Minibinder design against an actinomycete FAD-binding oxidoreductase

The target is an FAD-binding oxidoreductase from Actinomycetes, and the sequence used here may be a single domain of it.

Target sequence: MRAVVIGGGLMGASAGYHLARAGLDVRILEAARPASGTTAVTFARLSAFDKEPRDYFRLNAEGMAEHAALASEAELPAWHHPCGSVLLAEDGAGDEGAGGVGDDGAGEADLARRADRFRAWGYPLTWEPAPDVGMAARLPGRVLHAPAEGWVDAVALTLHLLDRAVRHGAEIRPGTSVARLARTSTHWVVTTTGGEDVPADIVVNAAGQGAAALAASAGSSLTLTRSPGLLLTATTPGSHLRRIVHTPEVSIRPDGPGRVMIRSDQVDRALAGGRDARDLTGDLVSRAARVLPGLAAATGIGFGTGHRVLPQGGYPSIGGIPELPGYYEAVTHSGIILAPLVGRLLAEEITTGRVPPQLKPHRPAAKSH

Starting binder, a 67-residue miniprotein: MTKEEKEERKKEAAKWYDEGVEELIEKYGLDKEDKSYTEEELKEIASEFDLRFSIYSRLIKHYEKKD

Here is the predicted structure of the unmutated complex.
Amino acid sequence: MRAVVIGGGLMGASAGYHLARAGLDVRILEAARPASGTTAVTFARLSAFDKEPRDYFRLNAEGMAEHAALASEAELPAWHHPCGSVLLAEDGAGDEGAGGVGDDGAGEADLARRADRFRAWGYPLTWEPAPDVGMAARLPGRVLHAPAEGWVDAVALTLHLLDRAVRHGAEIRPGTSVARLARTSTHWVVTTTGGEDVPADIVVNAAGQGAAALAASAGSSLTLTRSPGLLLTATTPGSHLRRIVHTPEVSIRPDGPGRVMIRSDQVDRALAGGRDARDLTGDLVSRAARVLPGLAAATGIGFGTGHRVLPQGGYPSIGGIPELPGYYEAVTHSGIILAPLVGRLLAEEITTGRVPPQLKPHRPAAKSH
Amino acid sequence: MTKEEKEERKKEAAKWYDEGVEELIEKYGLDKEDKSYTEEELKEIASEFDLRFSIYSRLIKHYEKKD
Repeated sequence: MRAVVIGGGLMGASAGYHLARAGLDVRILEAARPASGTTAVTFARLSAFDKEPRDYFRLNAEGMAEHAALASEAELPAWHHPCGSVLLAEDGAGDEGAGGVGDDGAGEADLARRADRFRAWGYPLTWEPAPDVGMAARLPGRVLHAPAEGWVDAVALTLHLLDRAVRHGAEIRPGTSVARLARTSTHWVVTTTGGEDVPADIVVNAAGQGAAALAASAGSSLTLTRSPGLLLTATTPGSHLRRIVHTPEVSIRPDGPGRVMIRSDQVDRALAGGRDARDLTGDLVSRAARVLPGLAAATGIGFGTGHRVLPQGGYPSIGGIPELPGYYEAVTHSGIILAPLVGRLLAEEITTGRVPPQLKPHRPAAKSH
Repeated sequence: MTKEEKEERKKEAAKWYDEGVEELIEKYGLDKEDKSYTEEELKEIASEFDLRFSIYSRLIKHYEKKD
């Protein structure tokens, strides 16, 4: 059985690995270099906190568990960083100069309600005395700790899964862009931009930003929105951040010894509103410095921009379409968290013909409903 | 697959491998004369080179075996 996986990012690598492991003749087509694109420009926090509704929380929590299982199978899981997170409340209104920390109680009460909800769903969360995060920090006396959280070197994990796929006989074709998909009476034909036709019994659309155009050529109704993001890296001499610090204003994670990565939803919204990314780096550093004051003097500032590509509605589009036999989709907002799990579940669906229960809420649809 | 198509795919694999090596040199500063590495860092660097070489090597063997 011939399978073509379109996209060599983390999602495509996971699907390709599991299909090759199941004994399919797998080809992975990647427009640029494997592990490039969105996979290379990602904060890659592993978190199910604030993921709703409950079924979506469960999918993400299971995705986090799949990451841990994959790491436990590896001799050197250098991509998996289960360092935990410290979660902070929103500051009180009106205090712009105090590093964003207020004491009106409304933000803390809101965080406590959300924490109680996710704990009731089984998410490990504890209120603890503020820990030493490896840097001088402006933390309240007690913080919400999420010990199961961490981050992933998405490039390293993608290459690990591609190596596993190739060891099971998969072919990787870098520099190979797909122009369209068309179905014959018996199989799919994947046409490259170079004019080559690649026959396939199974096609997996894991093409990220290119997924909607390919889906349209196959007859899928997939539509996407684009959400820009700014990632900033900085050097922190003499300090090693040991945990993720997450606030409503900013998220900060370790990025190796003496380095951090920083992002903010508010900065990303300003970027989407037309602000120049270069003009926003100072805002991002200022937000981070309110929590970790040493970042005001950080050196080696680098930044990158990218686009998150989301199915319309913001939830995953994963699996087969009855009207399009042999076509499968794998497109989701939480692609880093979900890719190891989705690759396994999608291969199960492809090989058994049965829809895994976790995928039932997330089905793609054909055009012309 | 023709002999010419196999040679083109081998060239693409080699290009990808060469670009990956350049990325690792930059990532770890391997072209800098005054940089030193711990034993743990050397193991990480070696494993990242080995991973890329493993993929490249198996792709070359795959194209040769389907003759």

The site includes a target helix bearing Leu159, His160, Asp163 and Arg167, a strand from Glu171 to Pro174, and a loop carrying Arg33 and Pro34. The binder meets it with two helices. Each step makes one swap in the incumbent, the best design so far, and is compared with it. All structures and effects described here are computed predictions, and none has been measured in the laboratory.

Step 1. Trp16→Tyr changes a residue in the binder's first helix that rests against target Arg33, Pro34 and Pro174. The swap is predicted to weaken binding greatly and is dropped. Tyrosine reaches the same residues, but the binder shifts, and its Arg9 and Leu51 lose contacts. The hydroxyl may be poorly suited to this largely nonpolar patch.

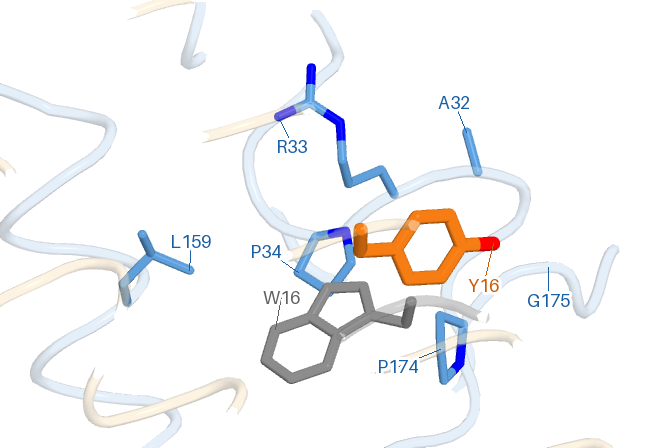
Trp16→Tyr near target Arg33, Pro34 and Pro174, with the old side chain in gray, the new one in orange and target residues in blue. These views use one predicted model apiece and draw its polar contacts as dashes; some don't hold up in repeat predictions, and the text doesn't count them.

Step 2. Trp16→Phe puts a plain phenyl ring in place of the indole lying on target Arg33, Pro34 and Pro174. Predicted affinity increases, and this design becomes the incumbent. Phe16 lies against target Pro34 and Leu159. Since it differs from tyrosine only by the hydroxyl, the patch probably prefers a wholly nonpolar ring.

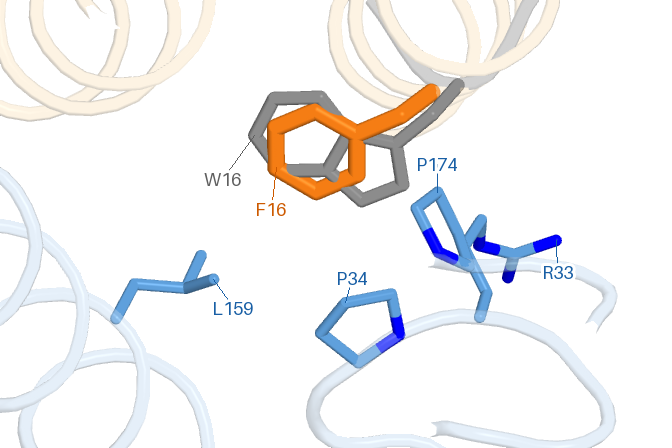
Trp16→Phe among target Arg33, Pro34, Leu159 and Pro174.

Step 3. Leu51→Ala shortens a side chain in the binder's second helix that covers target Leu159, His160 and Asp163. This is expected to hurt badly, so leucine stays. Alanine only grazes the target, and the binder moves, losing contacts as far away as its first helix. Bulk here probably helps seat the binder on the target helix.

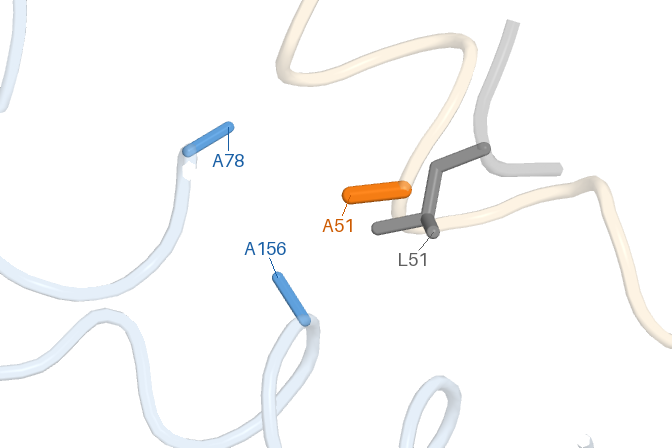
Leu51→Ala near target Ala78 and Ala156, with the old binder superposed on the new pose.

Step 4. Ser36→Gly alters a binder loop residue that has no stable contact with the target. Predicted affinity decreases sharply, and serine is retained. Glycine brushes target Pro237 in a shifted pose, and the salt bridges from binder Arg9 to target Glu196 and from binder Lys27 to target Asp153 disappear. Contacts at position 36 do not explain this, though a more flexible loop might position the helices less well.

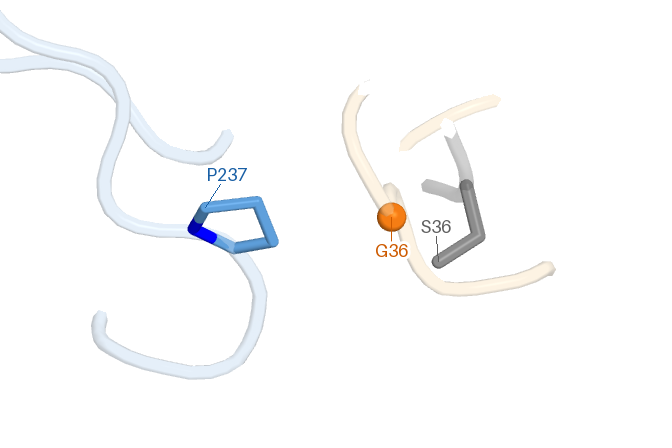
Ser36→Gly near target Pro237, with the old binder superposed on the new pose.

Step 5. Glu19→Tyr replaces a first-helix residue that lies along target Arg33 and forms a salt bridge with it. The swap is predicted to weaken binding severely and is discarded. The variant cannot be placed on the target with confidence, so its contacts are unknown. Losing the negative charge beside the arginine is a plausible cause, as is the ring's bulk.

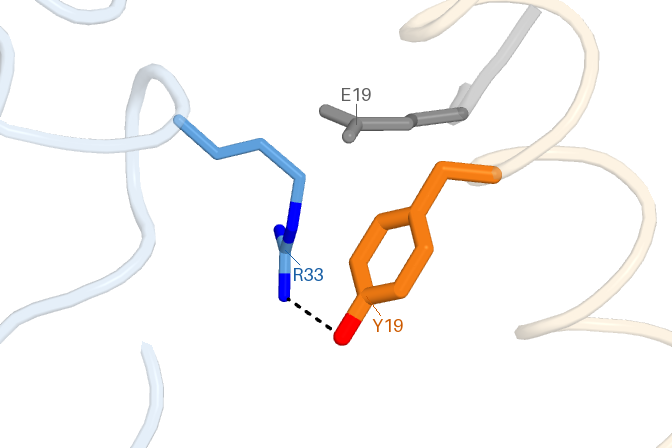
Glu19→Tyr beside target Arg33.

Step 6. Arg9→Lys exchanges one positive side chain for another in the first helix, where arginine bridges to target Glu196 and leans on Arg173 despite their like charges. A large decrease in predicted affinity leaves the incumbent in place. Lysine barely reaches target Pro174, Gly175 and Thr176, and binder Phe16 loses its usual partners. Charge alone appears insufficient, perhaps because arginine's longer reach and flat guanidinium group let it both pair with glutamate and stack on another arginine.

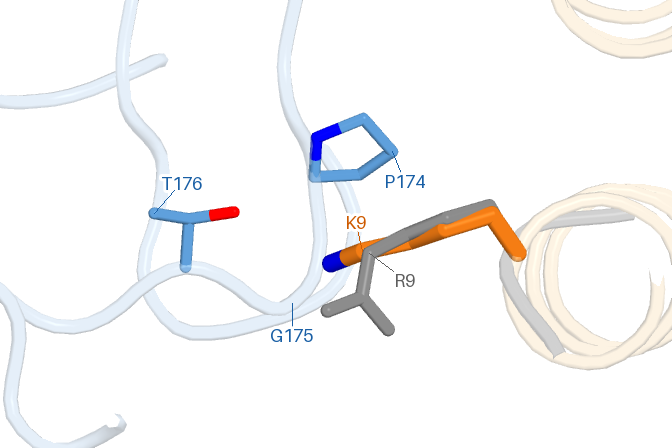
Arg9→Lys near target Pro174, Gly175 and Thr176, with the old binder superposed on the new pose.

Step 7. Phe16→Gly removes the ring that sits on target Pro34 and Leu159. The change is expected to hurt greatly and is not kept. No reliable pose emerges. Glycine probably leaves the nonpolar patch uncovered, and it may also destabilize the binder's helix.

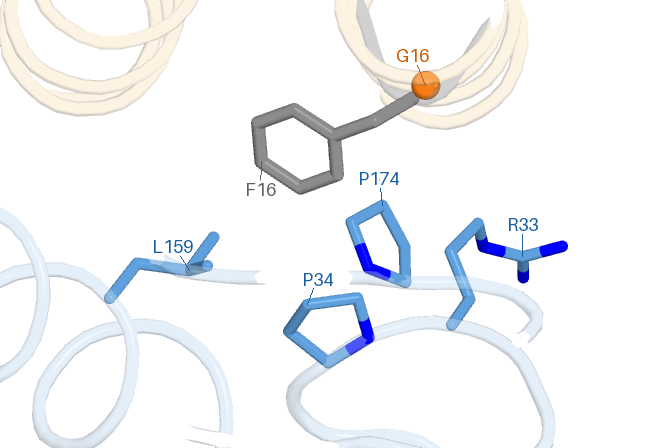
Phe16→Gly with target Arg33, Pro34, Leu159 and Pro174, the variant superposed on the earlier design's pose.

Step 8. Phe16→Ile offers a branched aliphatic side chain in place of the ring touching target Pro34 and Leu159. Predicted affinity decreases steeply, so phenylalanine remains. Isoleucine makes no lasting contact, the binder shifts, and the salt bridges from its Arg9 and Glu19 break. Being nonpolar is apparently not enough, and this side chain may be too short or the wrong shape.

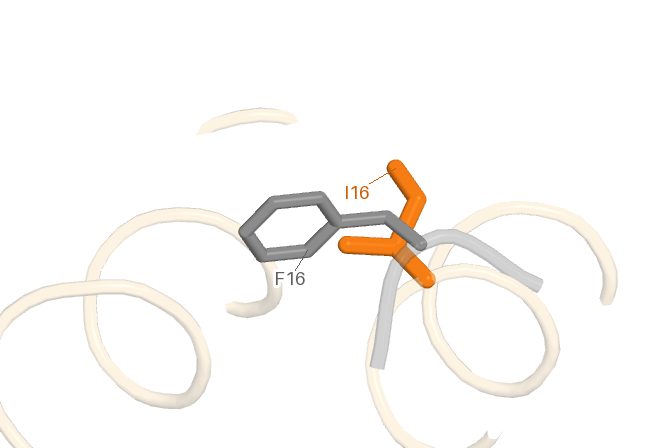
Phe16→Ile with the old binder superposed on the new pose and no target residue near enough to draw.

Step 9. Glu23→Asp trims one methylene from a first-helix residue that forms a salt bridge with target Arg33. It is predicted to strengthen binding and is carried forward. Aspartate makes the same salt bridge, so the contacts do not explain the gain. A shorter side chain may give up less freedom when it pairs with the arginine.

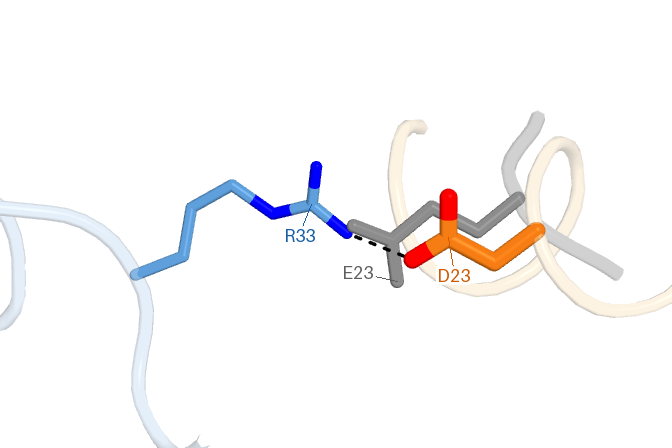
Glu23→Asp beside target Arg33.

Step 10. Asp23→Trp trades the carboxylate paired with target Arg33 for a large aromatic group. This is expected to hurt, and aspartate stays. Tryptophan hydrogen-bonds to the backbone of target Ala35 and contacts Ala35, Ala40 and Val155, but the salt bridge is gone. The added packing seems not to repay the lost charge pair.

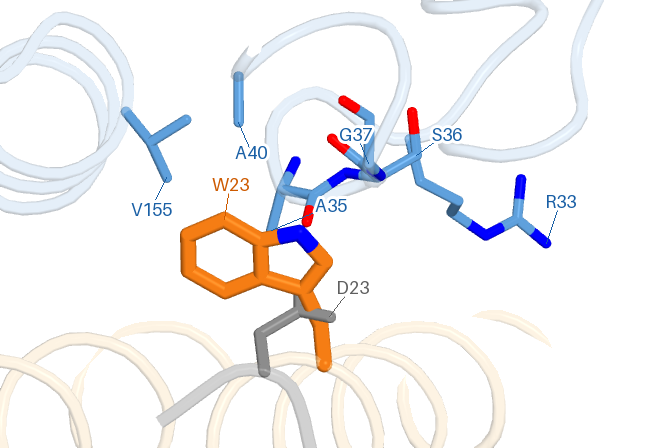
Asp23→Trp near target Arg33, Ala35, Ala40 and Val155.

Step 11. Leu59→Phe enlarges a second-helix residue that rests on target Glu171 and Ile172. Binding is predicted to weaken drastically, and the swap is rejected. The variant has no trustworthy pose, which leaves the cause uncertain. The space against the target strand may be too tight for a rigid ring.

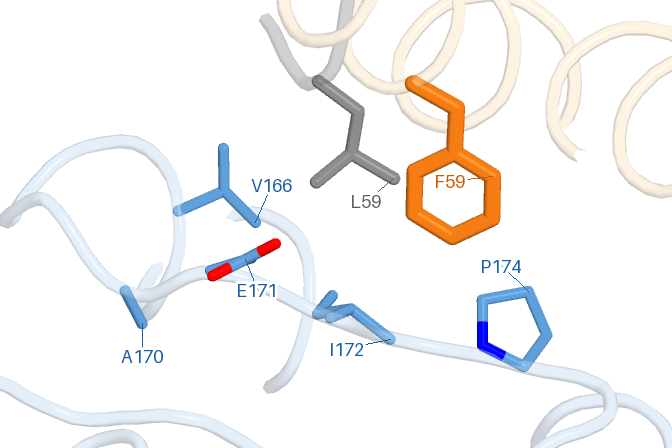
Leu59→Phe near target Val166, Glu171 and Ile172.

Step 12. Leu51→Tyr introduces a ring where leucine touches target His160 and Asp163. Predicted affinity is essentially unchanged, and the incumbent stands. Tyrosine contacts target Trp79, Leu159, His160 and Asp163 and hydrogen-bonds to His160, while binder Ile55 loses touch with target Leu159. Taken with step 3, this suggests that the position needs a sizable side chain but gains little from going beyond leucine.

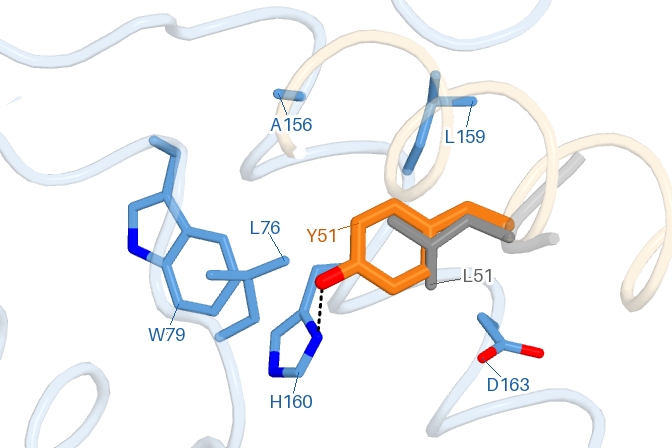
Leu51→Tyr among target Trp79, Leu159, His160 and Asp163.

Step 13. Glu48→Asp shortens a second-helix residue that sits close to the like-charged target Asp153. The swap is expected to hurt a great deal and is set aside. Aspartate remains near Asp153, while binder Arg9 trades its salt bridge with target Glu196 for hydrogen bonds to Pro174 and Thr176, and binder Phe16 and Leu51 lose contacts. The local contacts give no clear reason, although aspartate may be less able to turn its charge away and is less favorable in a helix.

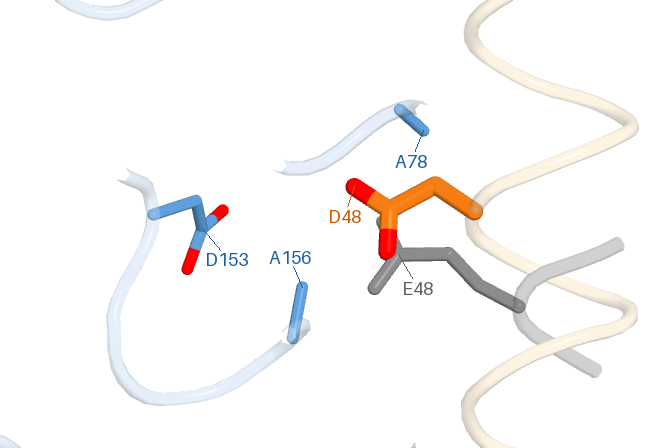
Glu48→Asp near target Ala78, Asp153 and Ala156.

Step 14. Phe16→Leu substitutes a helix-friendly aliphatic residue for the ring on target Pro34 and Leu159. Predicted affinity decreases greatly, and the incumbent is unchanged. Leucine touches target Arg33, Pro34 and Pro174, as tryptophan and tyrosine do, so the identity of the partners does not explain the result. Across the variants, the patch seems to favor a flat aromatic face without a hydroxyl.

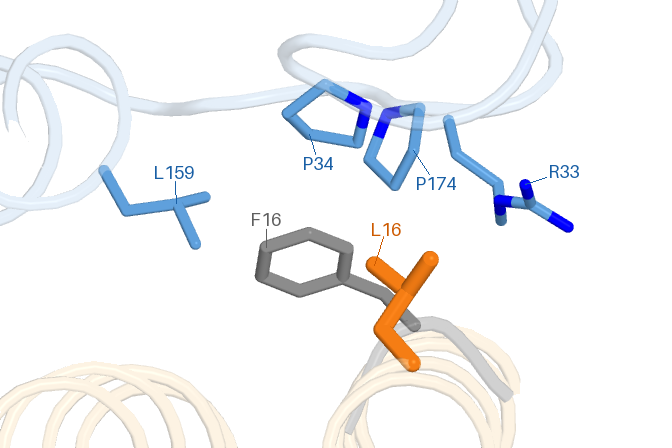
Phe16→Leu among target Arg33, Pro34, Leu159 and Pro174.

Step 15. His62→Arg changes a residue near the end of the second helix that lies against target Glu171. The swap is predicted to strengthen binding, giving a new incumbent. Arginine keeps that contact and adds a hydrogen bond to the backbone of target Gly169. Its reach probably makes this bond possible, and its positive charge may suit the acidic neighbor, although no salt bridge is seen.

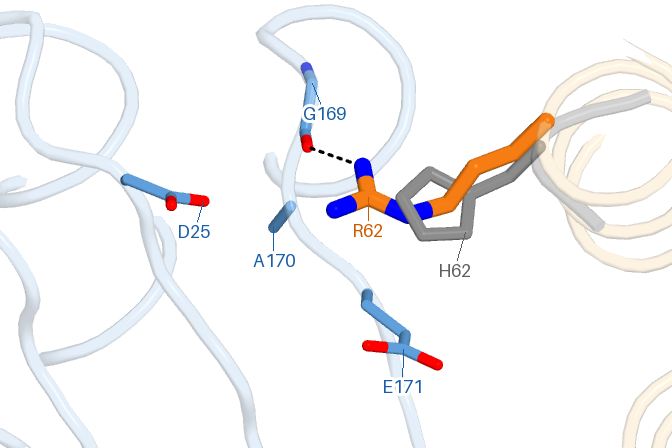
His62→Arg near target Asp25, Gly169 and Glu171.

Step 16. Glu44→Lys reverses the charge of a second-helix residue touching target Ala78. It is expected neither to help nor to hurt appreciably, so glutamate is kept. Lysine still touches Ala78 and gains a salt bridge with target Asp153, while binder Phe16 moves from target Leu159 to Pro174. A charge pair at the edge of the interface may be worth little because water competes for both partners.

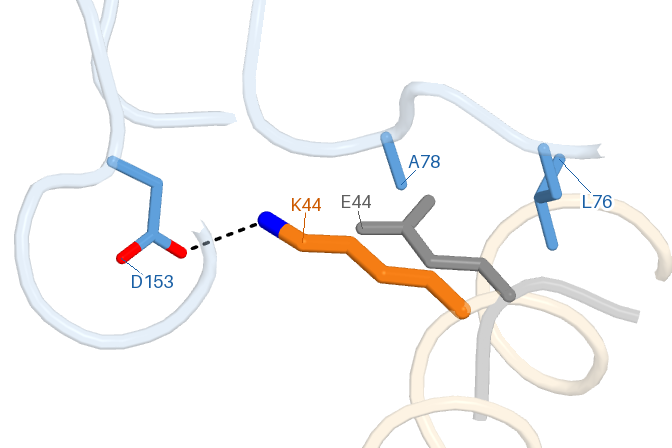
Glu44→Lys near target Leu76, Ala78 and Asp153.

Step 17. Arg9→Ile puts a nonpolar residue where arginine bridges to target Glu171 and Glu196 and lies against Arg173. Predicted affinity decreases, and arginine stays. Isoleucine still contacts Arg173 and removes the like-charge encounter, but it cannot form the salt bridges. Together with step 6, this suggests that both arginine's charge and its shape contribute.

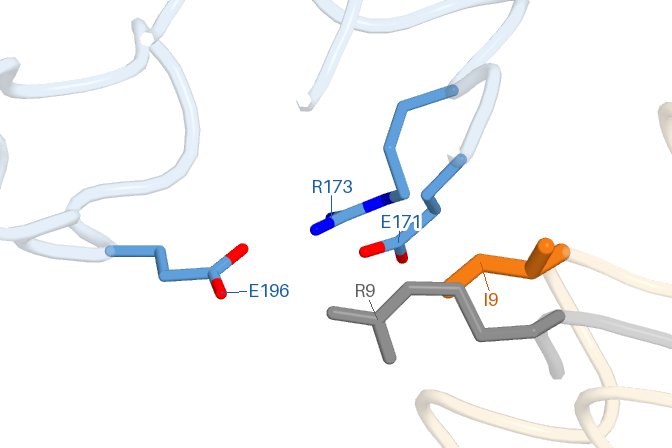
Arg9→Ile near target Glu171, Arg173 and Glu196.

The best design overall is the incumbent from step 15, which carries Trp16→Phe, Glu23→Asp and His62→Arg. It is predicted to bind much more strongly than the starting design, and its interface is modelled with confidence.

Final sequence: MTKEEKEERKKEAAKFYDEGVEDLIEKYGLDKEDKSYTEEELKEIASEFDLRFSIYSRLIKRYEKKD

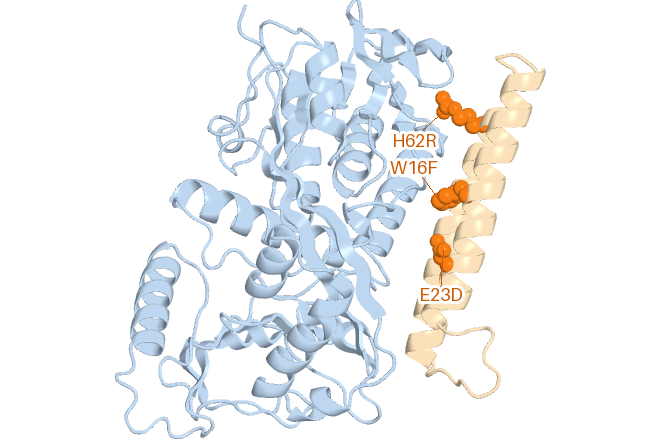
The whole final complex, with the target in pale blue, the binder in pale orange and side chains that differ from the start as orange spheres.

On the binder's first helix, the predictions favor arginine at position 9 to reach target Glu171 and Glu196, and phenylalanine at 16 to cover the patch around target Pro34 and Leu159. They also favor acidic residues facing target Arg33, with glutamate at 19 and aspartate at 23.

On the second helix, they favor leucine or tyrosine at 51 against the target helix, leucine at 59 against the strand, and arginine at 62 to reach the backbone of target Gly169. Position 44 accepts either glutamate or lysine. Binder Ser54 hydrogen-bonds to target Asp163 and Arg167, binder Tyr63 does so to target Glu171, and binder Arg52, Ile55 and Arg58 lie along the target helix, but no swap probes their importance.

The predictions argue against tyrosine, glycine or aliphatic residues at 16, alanine at 51, phenylalanine at 59, and aromatic replacements for the acids at 19 and 23. They also disfavor several changes that look mild, namely lysine at 9, aspartate at 48 and glycine at loop position 36. Overall, they favor close-fitting side chains that preserve the salt bridges to target Arg33, Glu171 and Glu196 over ones that simply touch more of the target.